# Tuning a minibinder against protein-L-isoaspartate O-methyltransferase

The target was protein-L-isoaspartate O-methyltransferase from *Pyrobaculum aerophilum*.

Target sequence: MAKRLVEELERDGIVKSERVKRALLTVPREEFVLPEYRMMAYEDRPLPLFAGATISAPHMVAMMCELIEPRPGMKILEVGTGSGYHAAVCAEAIEKKGRIYTIEIVKELAVFAAQNLERLGYWGVVEVYHGDGKKGLEKHAPFDAIIVTAAADVIPPALIRQLKDGGVMVIPVEERLGQVLYKVVKRGDKIEKKAITYVMFVPLR

Starting binder: MPGFSLKVDENGKAKNRYNPKSGQVLVEMYYKSKNPRARELGRRAERLFKRLDRLVRDVQRKGRTDEEQLFRLRKTMKEISDVFRAYTRIIDRE

A model of the two together, with the target as the first chain:
Amino acid sequence: MAKRLVEELERDGIVKSERVKRALLTVPREEFVLPEYRMMAYEDRPLPLFAGATISAPHMVAMMCELIEPRPGMKILEVGTGSGYHAAVCAEAIEKKGRIYTIEIVKELAVFAAQNLERLGYWGVVEVYHGDGKKGLEKHAPFDAIIVTAAADVIPPALIRQLKDGGVMVIPVEERLGQVLYKVVKRGDKIEKKAITYVMFVPLR
Amino acid sequence: MPGFSLKVDENGKAKNRYNPKSGQVLVEMYYKSKNPRARELGRRAERLFKRLDRLVRDVQRKGRTDEEQLFRLRKTMKEISDVFRAYTRIIDRE
Repeated sequence: MAKRLVEELERDGIVKSERVKRALLTVPREEFVLPEYRMMAYEDRPLPLFAGATISAPHMVAMMCELIEPRPGMKILEVGTGSGYHAAVCAEAIEKKGRIYTIEIVKELAVFAAQNLERLGYWGVVEVYHGDGKKGLEKHAPFDAIIVTAAADVIPPALIRQLKDGGVMVIPVEERLGQVLYKVVKRGDKIEKKAITYVMFVPLR
Repeated sequence: MPGFSLKVDENGKAKNRYNPKSGQVLVEMYYKSKNPRARELGRRAERLFKRLDRLVRDVQRKGRTDEEQLFRLRKTMKEISDVFRAYTRIIDRE
């Protein structure tokens, strides 16, 4: 089932690199969904978690992962851990050579994600934090890439500060008429924003 | 709920990815809530996802979108995002 979905995403131009393709084929998405949704794990749709969260659709995980151009050695911050699935995909995309820091505001979700990641062998590469992701994670800054999995009203200034020069942030931002997913590249003391697609994310809390 | 994406190029050509069953599971989750305000949001969500389904099918059939169609799509997406926000407020208070 994973192979068919990934081949479809590749045909549609969403999966573009061998790294992201291999990551999606390797990470067992069914181990990150709630038990009642295991049979739906490889359908390209979001699925409910608890506490108002969802696991993102596979194509959205793939798209956001491609946008950061993952490479071994990268230090990545994820804001909005959810089930830990996206973090695991990123970990595989950097060949488990580097570090993924992920921060979740809902304690129970942070615990759930940490348990999933530990059980599946990712805890040595992925570190889960409970906290306010709008503040980033100063202790481990700066980051090569930042992925935000919830829609912000404004791009948090802390995340811009914590991005390396030349670093990439992928973030949904609330606009007057819906949300836009942006790729943000830091160039010295300024940023370049590129609108990627219209999206519907849960709010960044 | 990132299960929808819509990209429109400078020529109005539209490429979207949307599983029409994406809303069904989420609407069912809202309907199963013990909180009656969340169940009421389920009815609104159901109507909005049905509207989104119709608008997306029209874009898929045409392979492109004009400004009016794009406005209707974005407005519907905004209203769905508002439901997500309202539901989140309910959960935060529990």

All structures and binding outcomes described here came from computation, and none was measured.

## The first helix

The first mutant, L26F, ranked higher than the starting binder and became the incumbent. The leucine had rested against target P48, whereas the phenylalanine reached target T54 and V202. The larger ring probably helped by bridging these separate stretches of the target chain.

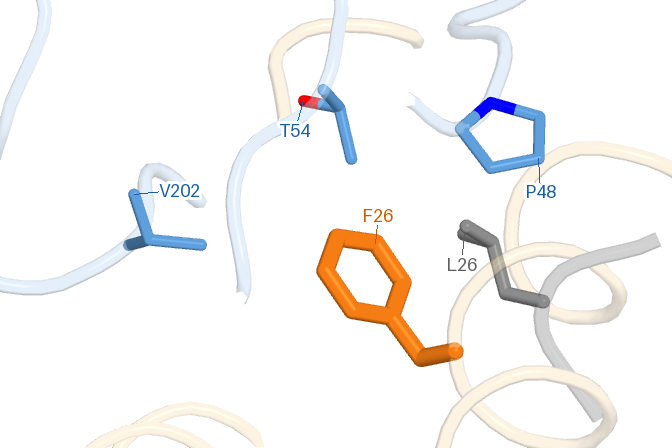
L26F beside target P48, T54 and V202, with the old side chain gray, the new one orange and target residues blue. Throughout, dashed lines are the polar contacts of just the one model drawn; only those that persist from model to model count as bonds in the text.

K21E lowered predicted affinity and was dropped. Glutamate might seem a natural partner for target R45, but it exchanged the lysine's packing there for a backbone hydrogen bond, with no salt bridge. Binder L6 also lost its backbone pairing with target Y198, which may have contributed.

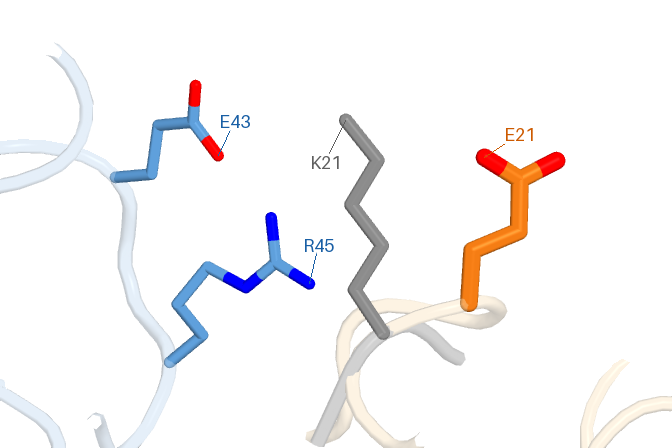
K21E with target E43 and R45.

## The N-terminal loop and the helical faces

Together, P2N, R17F and T88I left the ranking about level, so the incumbent stayed. In the N-terminal loop, N2 added hydrogen bonds to target S56 and the backbone of T149, M200 and V202, while I88 in the third helix reached target G52. On the second strand, however, F17 gave up the arginine's salt bridges to target E8, D12 and D44. Gains and losses may have cancelled.

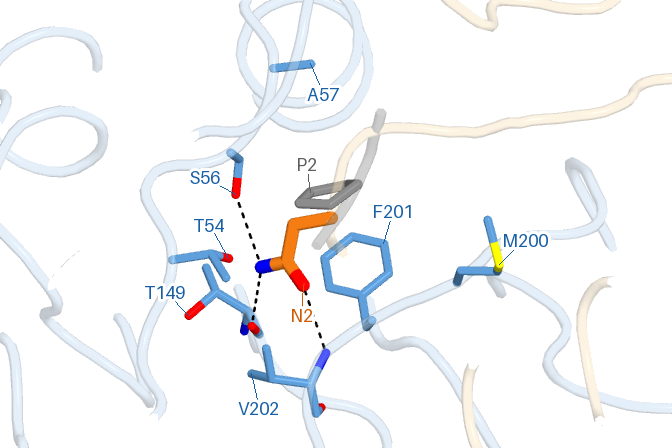
P2N among target S56, A57, T149, M200 and V202.

The mutant combining P2N, F4I and Y18G ranked lower and was discarded. Here N2 sat differently, against target A53, T54 and V202, and I4 touched target P46 as well as M200. Position 18 had no steady contact before or after. Binder S5 and L6 lost their packing on target T197 and Y198, suggesting that the rearranged loop disturbed the first strand.

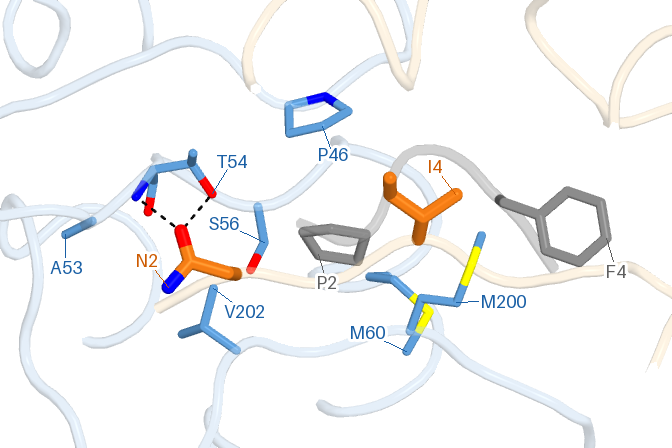
P2N and F4I near target P46, A53, T54, M200 and V202, with the old binder overlaid on the new pose.

With V25A, predicted affinity was essentially unchanged, and valine was retained. Alanine still touched target L47 and P48, so a methyl group apparently sufficed at this spot on the first helix.

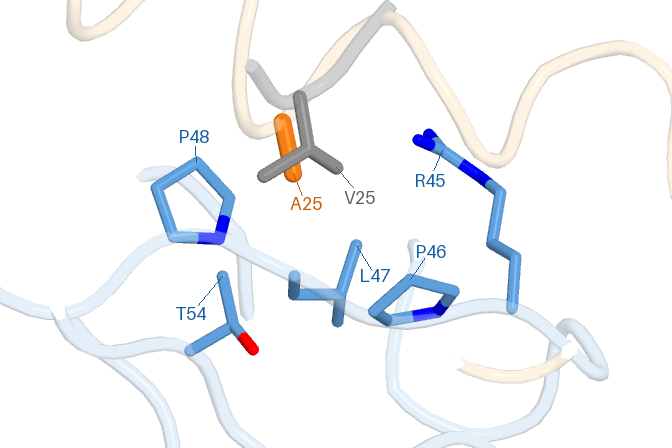
V25A next to target L47 and P48.

P2N, Q69E and T88I jointly gave higher predicted affinity, and all three entered the incumbent. Unlike proline, asparagine can donate hydrogen bonds from both backbone and side chain, and N2 again bonded to target S56, T149, M200 and V202. I88 added target G52 to its contacts with P203 and R205, while position 69 had no steady partner. The earlier, level mutant had carried R17F instead of Q69E, so keeping the arginine may have mattered, but no mutation was isolated.

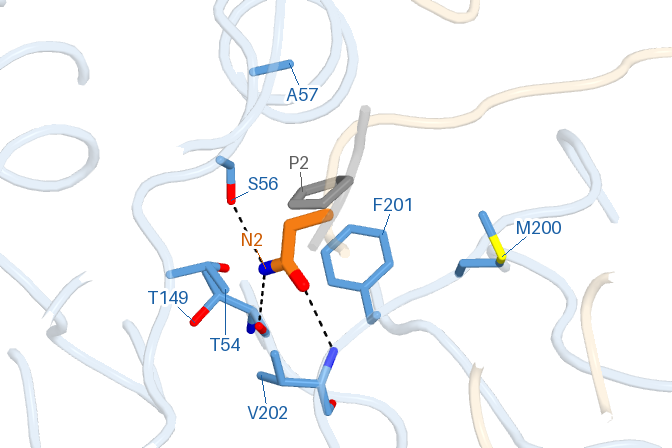
P2N with target S56, T149, M200, F201 and V202.

Y18G on its own ranked slightly higher and was carried forward. The tyrosine had made no lasting contact, and glycine only grazed target H59. The small benefit may have been indirect, with a more flexible loop letting binder R17 settle against target D12 and binder S22 against target R45.

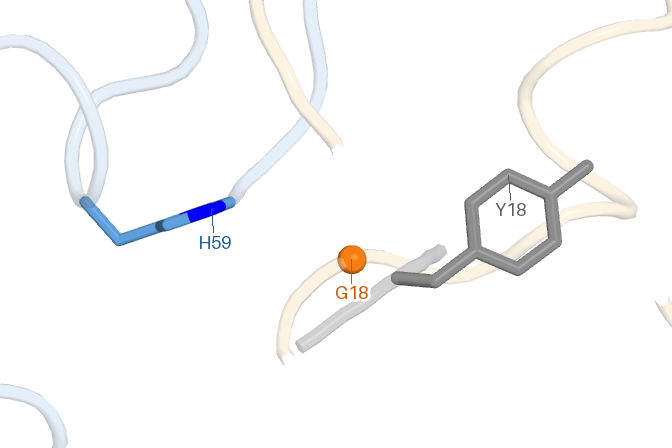
Y18G near target H59.

Predicted affinity was far lower for the mutant bearing N2I, R74W and F84I, which was rejected. It removed the polar side chain of N2, the arginine that lay on target L177 and Y198, and the ring that covered target G52, V202 and P203. The binder could no longer be placed reliably, so there were no new contacts from which to apportion the loss.

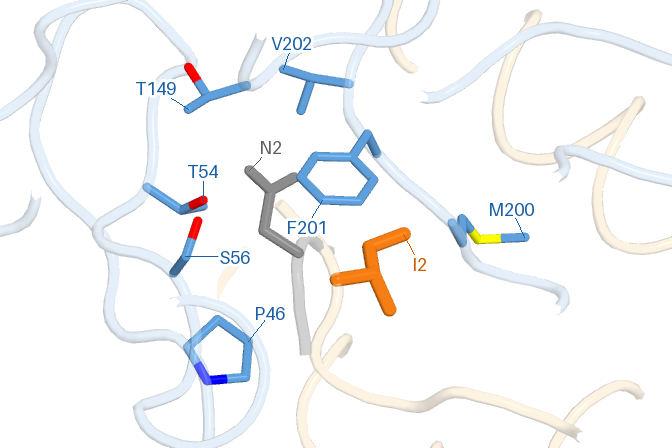
N2I with target S56, T149, M200 and V202.

## The strands and the N-terminus

S5W, on the first strand, ranked lower and was not kept. Serine had touched target T197, and tryptophan additionally reached I14, H59, M60 and M63 of the target. Yet binder R17 lost its packing on target D12, and binder S22 let go of target R45. Accommodating the bulky ring may have cost more than its contacts returned.

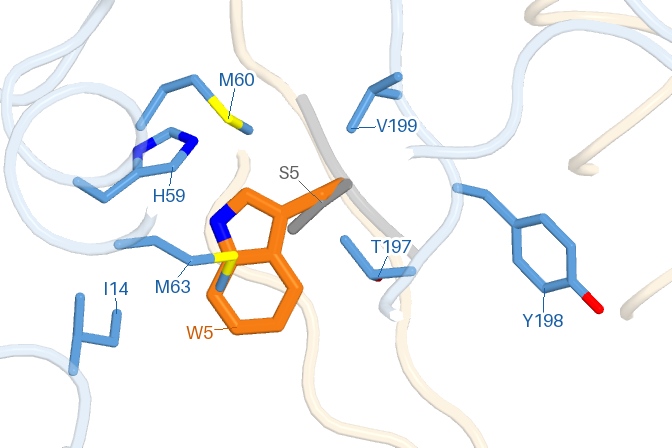
S5W among target I14, H59, M60, M63 and T197.

F4K sent predicted affinity far lower, leaving the incumbent in place. Phenylalanine had lain against target M200, whereas the mutant had no trustworthy binding orientation. Methionine pairs well with aromatic rings, and a charged lysine was presumably a poor substitute.

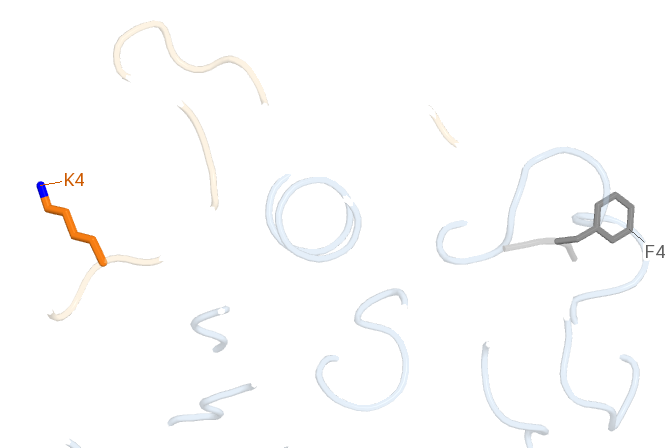
F4K with the old binder overlaid on the new pose and no target residue close enough to draw.

G3S ranked far lower and was discarded. Glycine had just brushed target P46, A57, H59 and M200. Serine pressed on P46, and binder M1 came away from target M200, F201 and V202. The loop may have needed glycine's small size or unusual backbone freedom.

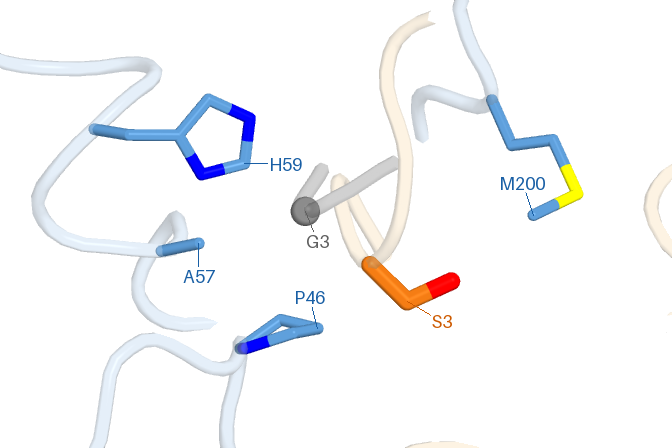
G3S amid target P46, A57, H59 and M200.

Combining K7Q, R17F and V25L lowered predicted affinity, and none was retained. Q7 touched target T197 but lacked the earlier backbone hydrogen bond. F17 stayed against target D12, I14 and H59 without the arginine's salt bridge or hydrogen bond to D12. L25 gained target M40 and R45, but this extra packing apparently did not offset the polar losses.

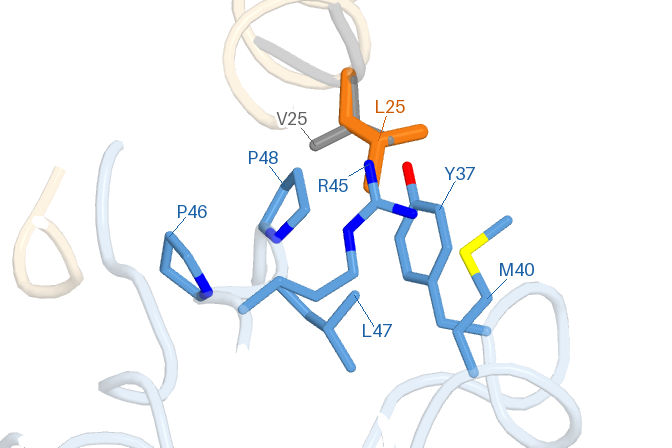
V25L beside target Y37, M40, R45 and P48.

The M1N mutant ranked far lower and was set aside. Methionine had nestled against target M200, F201 and V202, whereas asparagine hydrogen-bonded to target T54, S56, T149 and V202. Neighbouring binder N2 lost its side-chain bonds to S56 and T149. The new residue probably sacrificed hydrophobic burial while competing for N2's partners.

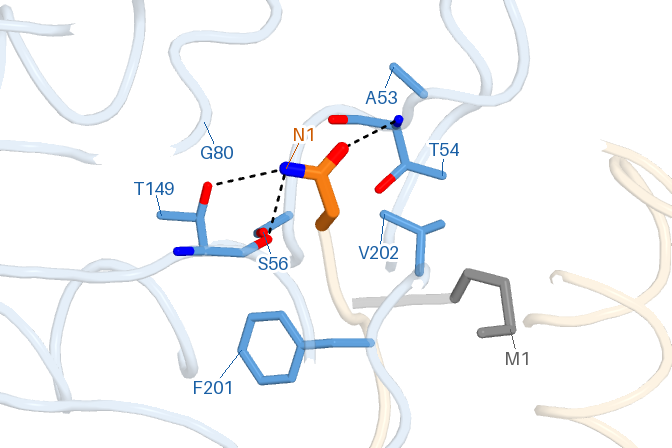
M1N near target T54, S56, T149, F201 and V202, with the old binder overlaid on the new pose.

With F4L, R17F and M29I, predicted affinity was lower, so the incumbent stood. L4 still met target M200, and I29 turned a glancing contact with target P48 into a firm one. F17 again lacked the salt bridge to target D12, and binder M1 slipped off target M200 and F201. Either loss could have contributed.

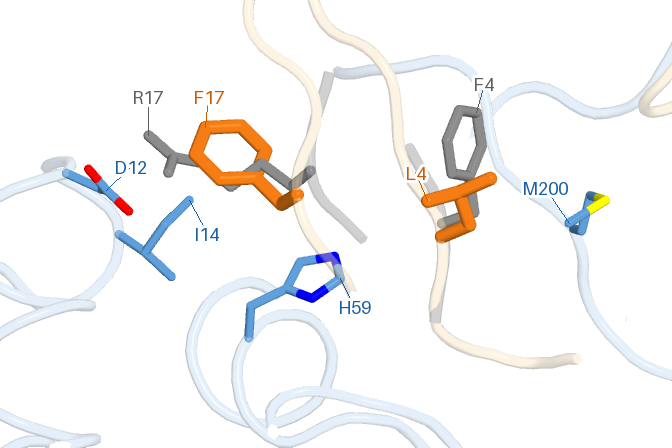
R17F and F4L with target D12, I14, H59 and M200.

## The target surface around G52, T54 and V202

F84L, in the third helix, ranked far lower and was dropped. Leucine kept target V202 and P203 but no longer reached G52, and binder M1 lost its packing along target M200 to V202. The size of the fall suggested that the ring also helped to seat the N-terminus.

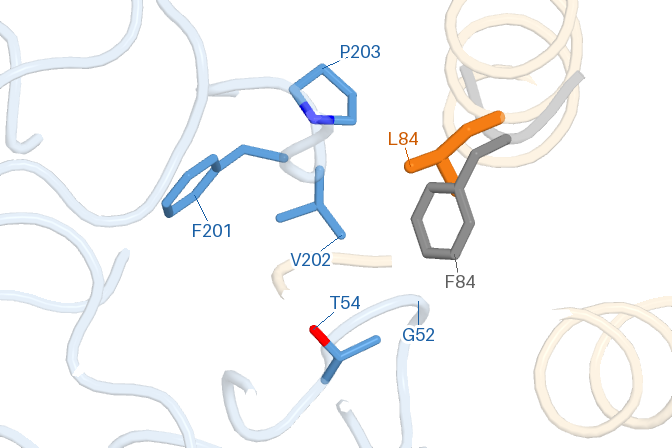
F84L beside target G52, V202 and P203.

A mutant joining F84H to the reversions G18Y and F26L ranked about the same as the incumbent and did not replace it. Y18 found no steady partner, and L26 kept target P46 and P48 but lost L47 and T54. H84 lay against target G52 and V202 and hydrogen-bonded to the G52 backbone. Its flat, polar ring may have compensated for the reversions, although it was not tested alone.

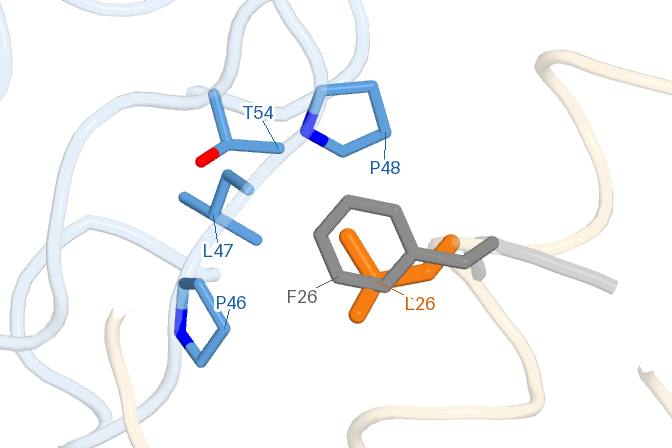
F26L with target P46, L47, P48 and T54.

N2I, F26Y and I88T together gave far lower predicted affinity and were rejected. Of the asparagine's hydrogen bonds, I2 kept only the backbone pairing with target M200. Y26 hydrogen-bonded to target T54 but left P46, L47 and P48, and T88 lost target G52. Both mutants containing N2I thus fell steeply, which pointed to that mutation without proving it responsible.

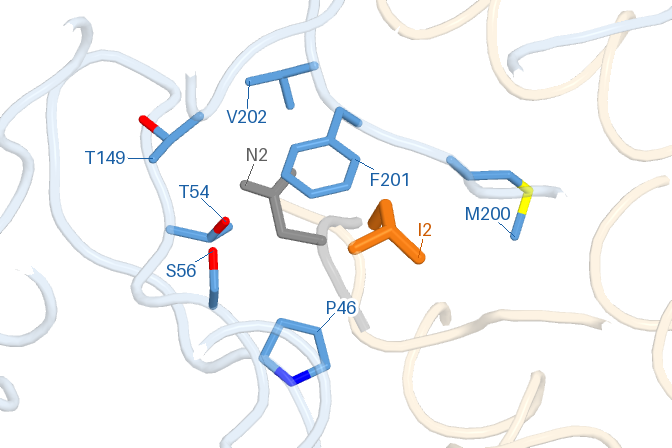
N2I among target T54, S56, T149, M200 and F201.

## The complete interface

The best design was the incumbent established by Y18G. It carried P2N, Y18G, L26F, Q69E and T88I, had a confidently predicted interface, and ranked far higher than the start.

Final binder: MNGFSLKVDENGKAKNRGNPKSGQVFVEMYYKSKNPRARELGRRAERLFKRLDRLVRDVQRKGRTDEEELFRLRKTMKEISDVFRAYIRIIDRE

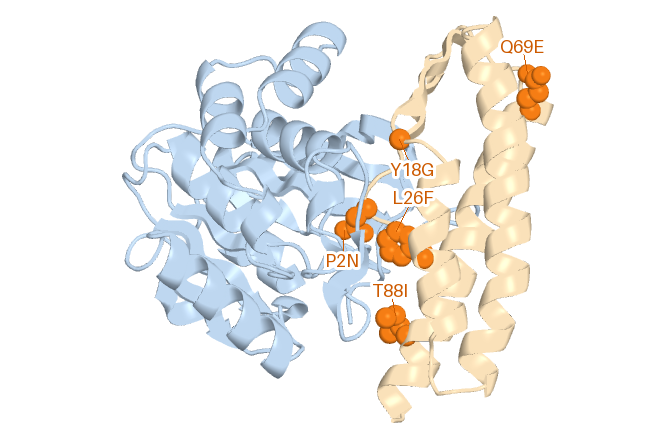
The final complex, with the target pale blue, the binder pale orange and side chains that differ from the start as orange spheres.

The predictions favored a binder that gripped target M200 to P203 with its N-terminal loop and third helix. The preferred loop had methionine at position 1, hydrogen-bonding asparagine at 2, glycine at 3 and phenylalanine at 4. The helix appeared to need a flat ring at 84 that reached target G52, with isoleucine at 88 favored only as part of a combination.

Elsewhere, the predictions favored phenylalanine at binder position 26, mildly preferred glycine at 18, and pointed to arginine at 17 opposite acidic target D12. Position 25 tolerated alanine. Binder L6, R74 and M77 held target Y198, and binder R85 and D92 formed salt bridges with target E174 and R205, respectively, although none of these was tested singly. The changes to avoid were asparagine at 1, a side chain at 3, a positive charge at 4, great bulk at 5, glutamate at 21 and an aliphatic replacement at 84.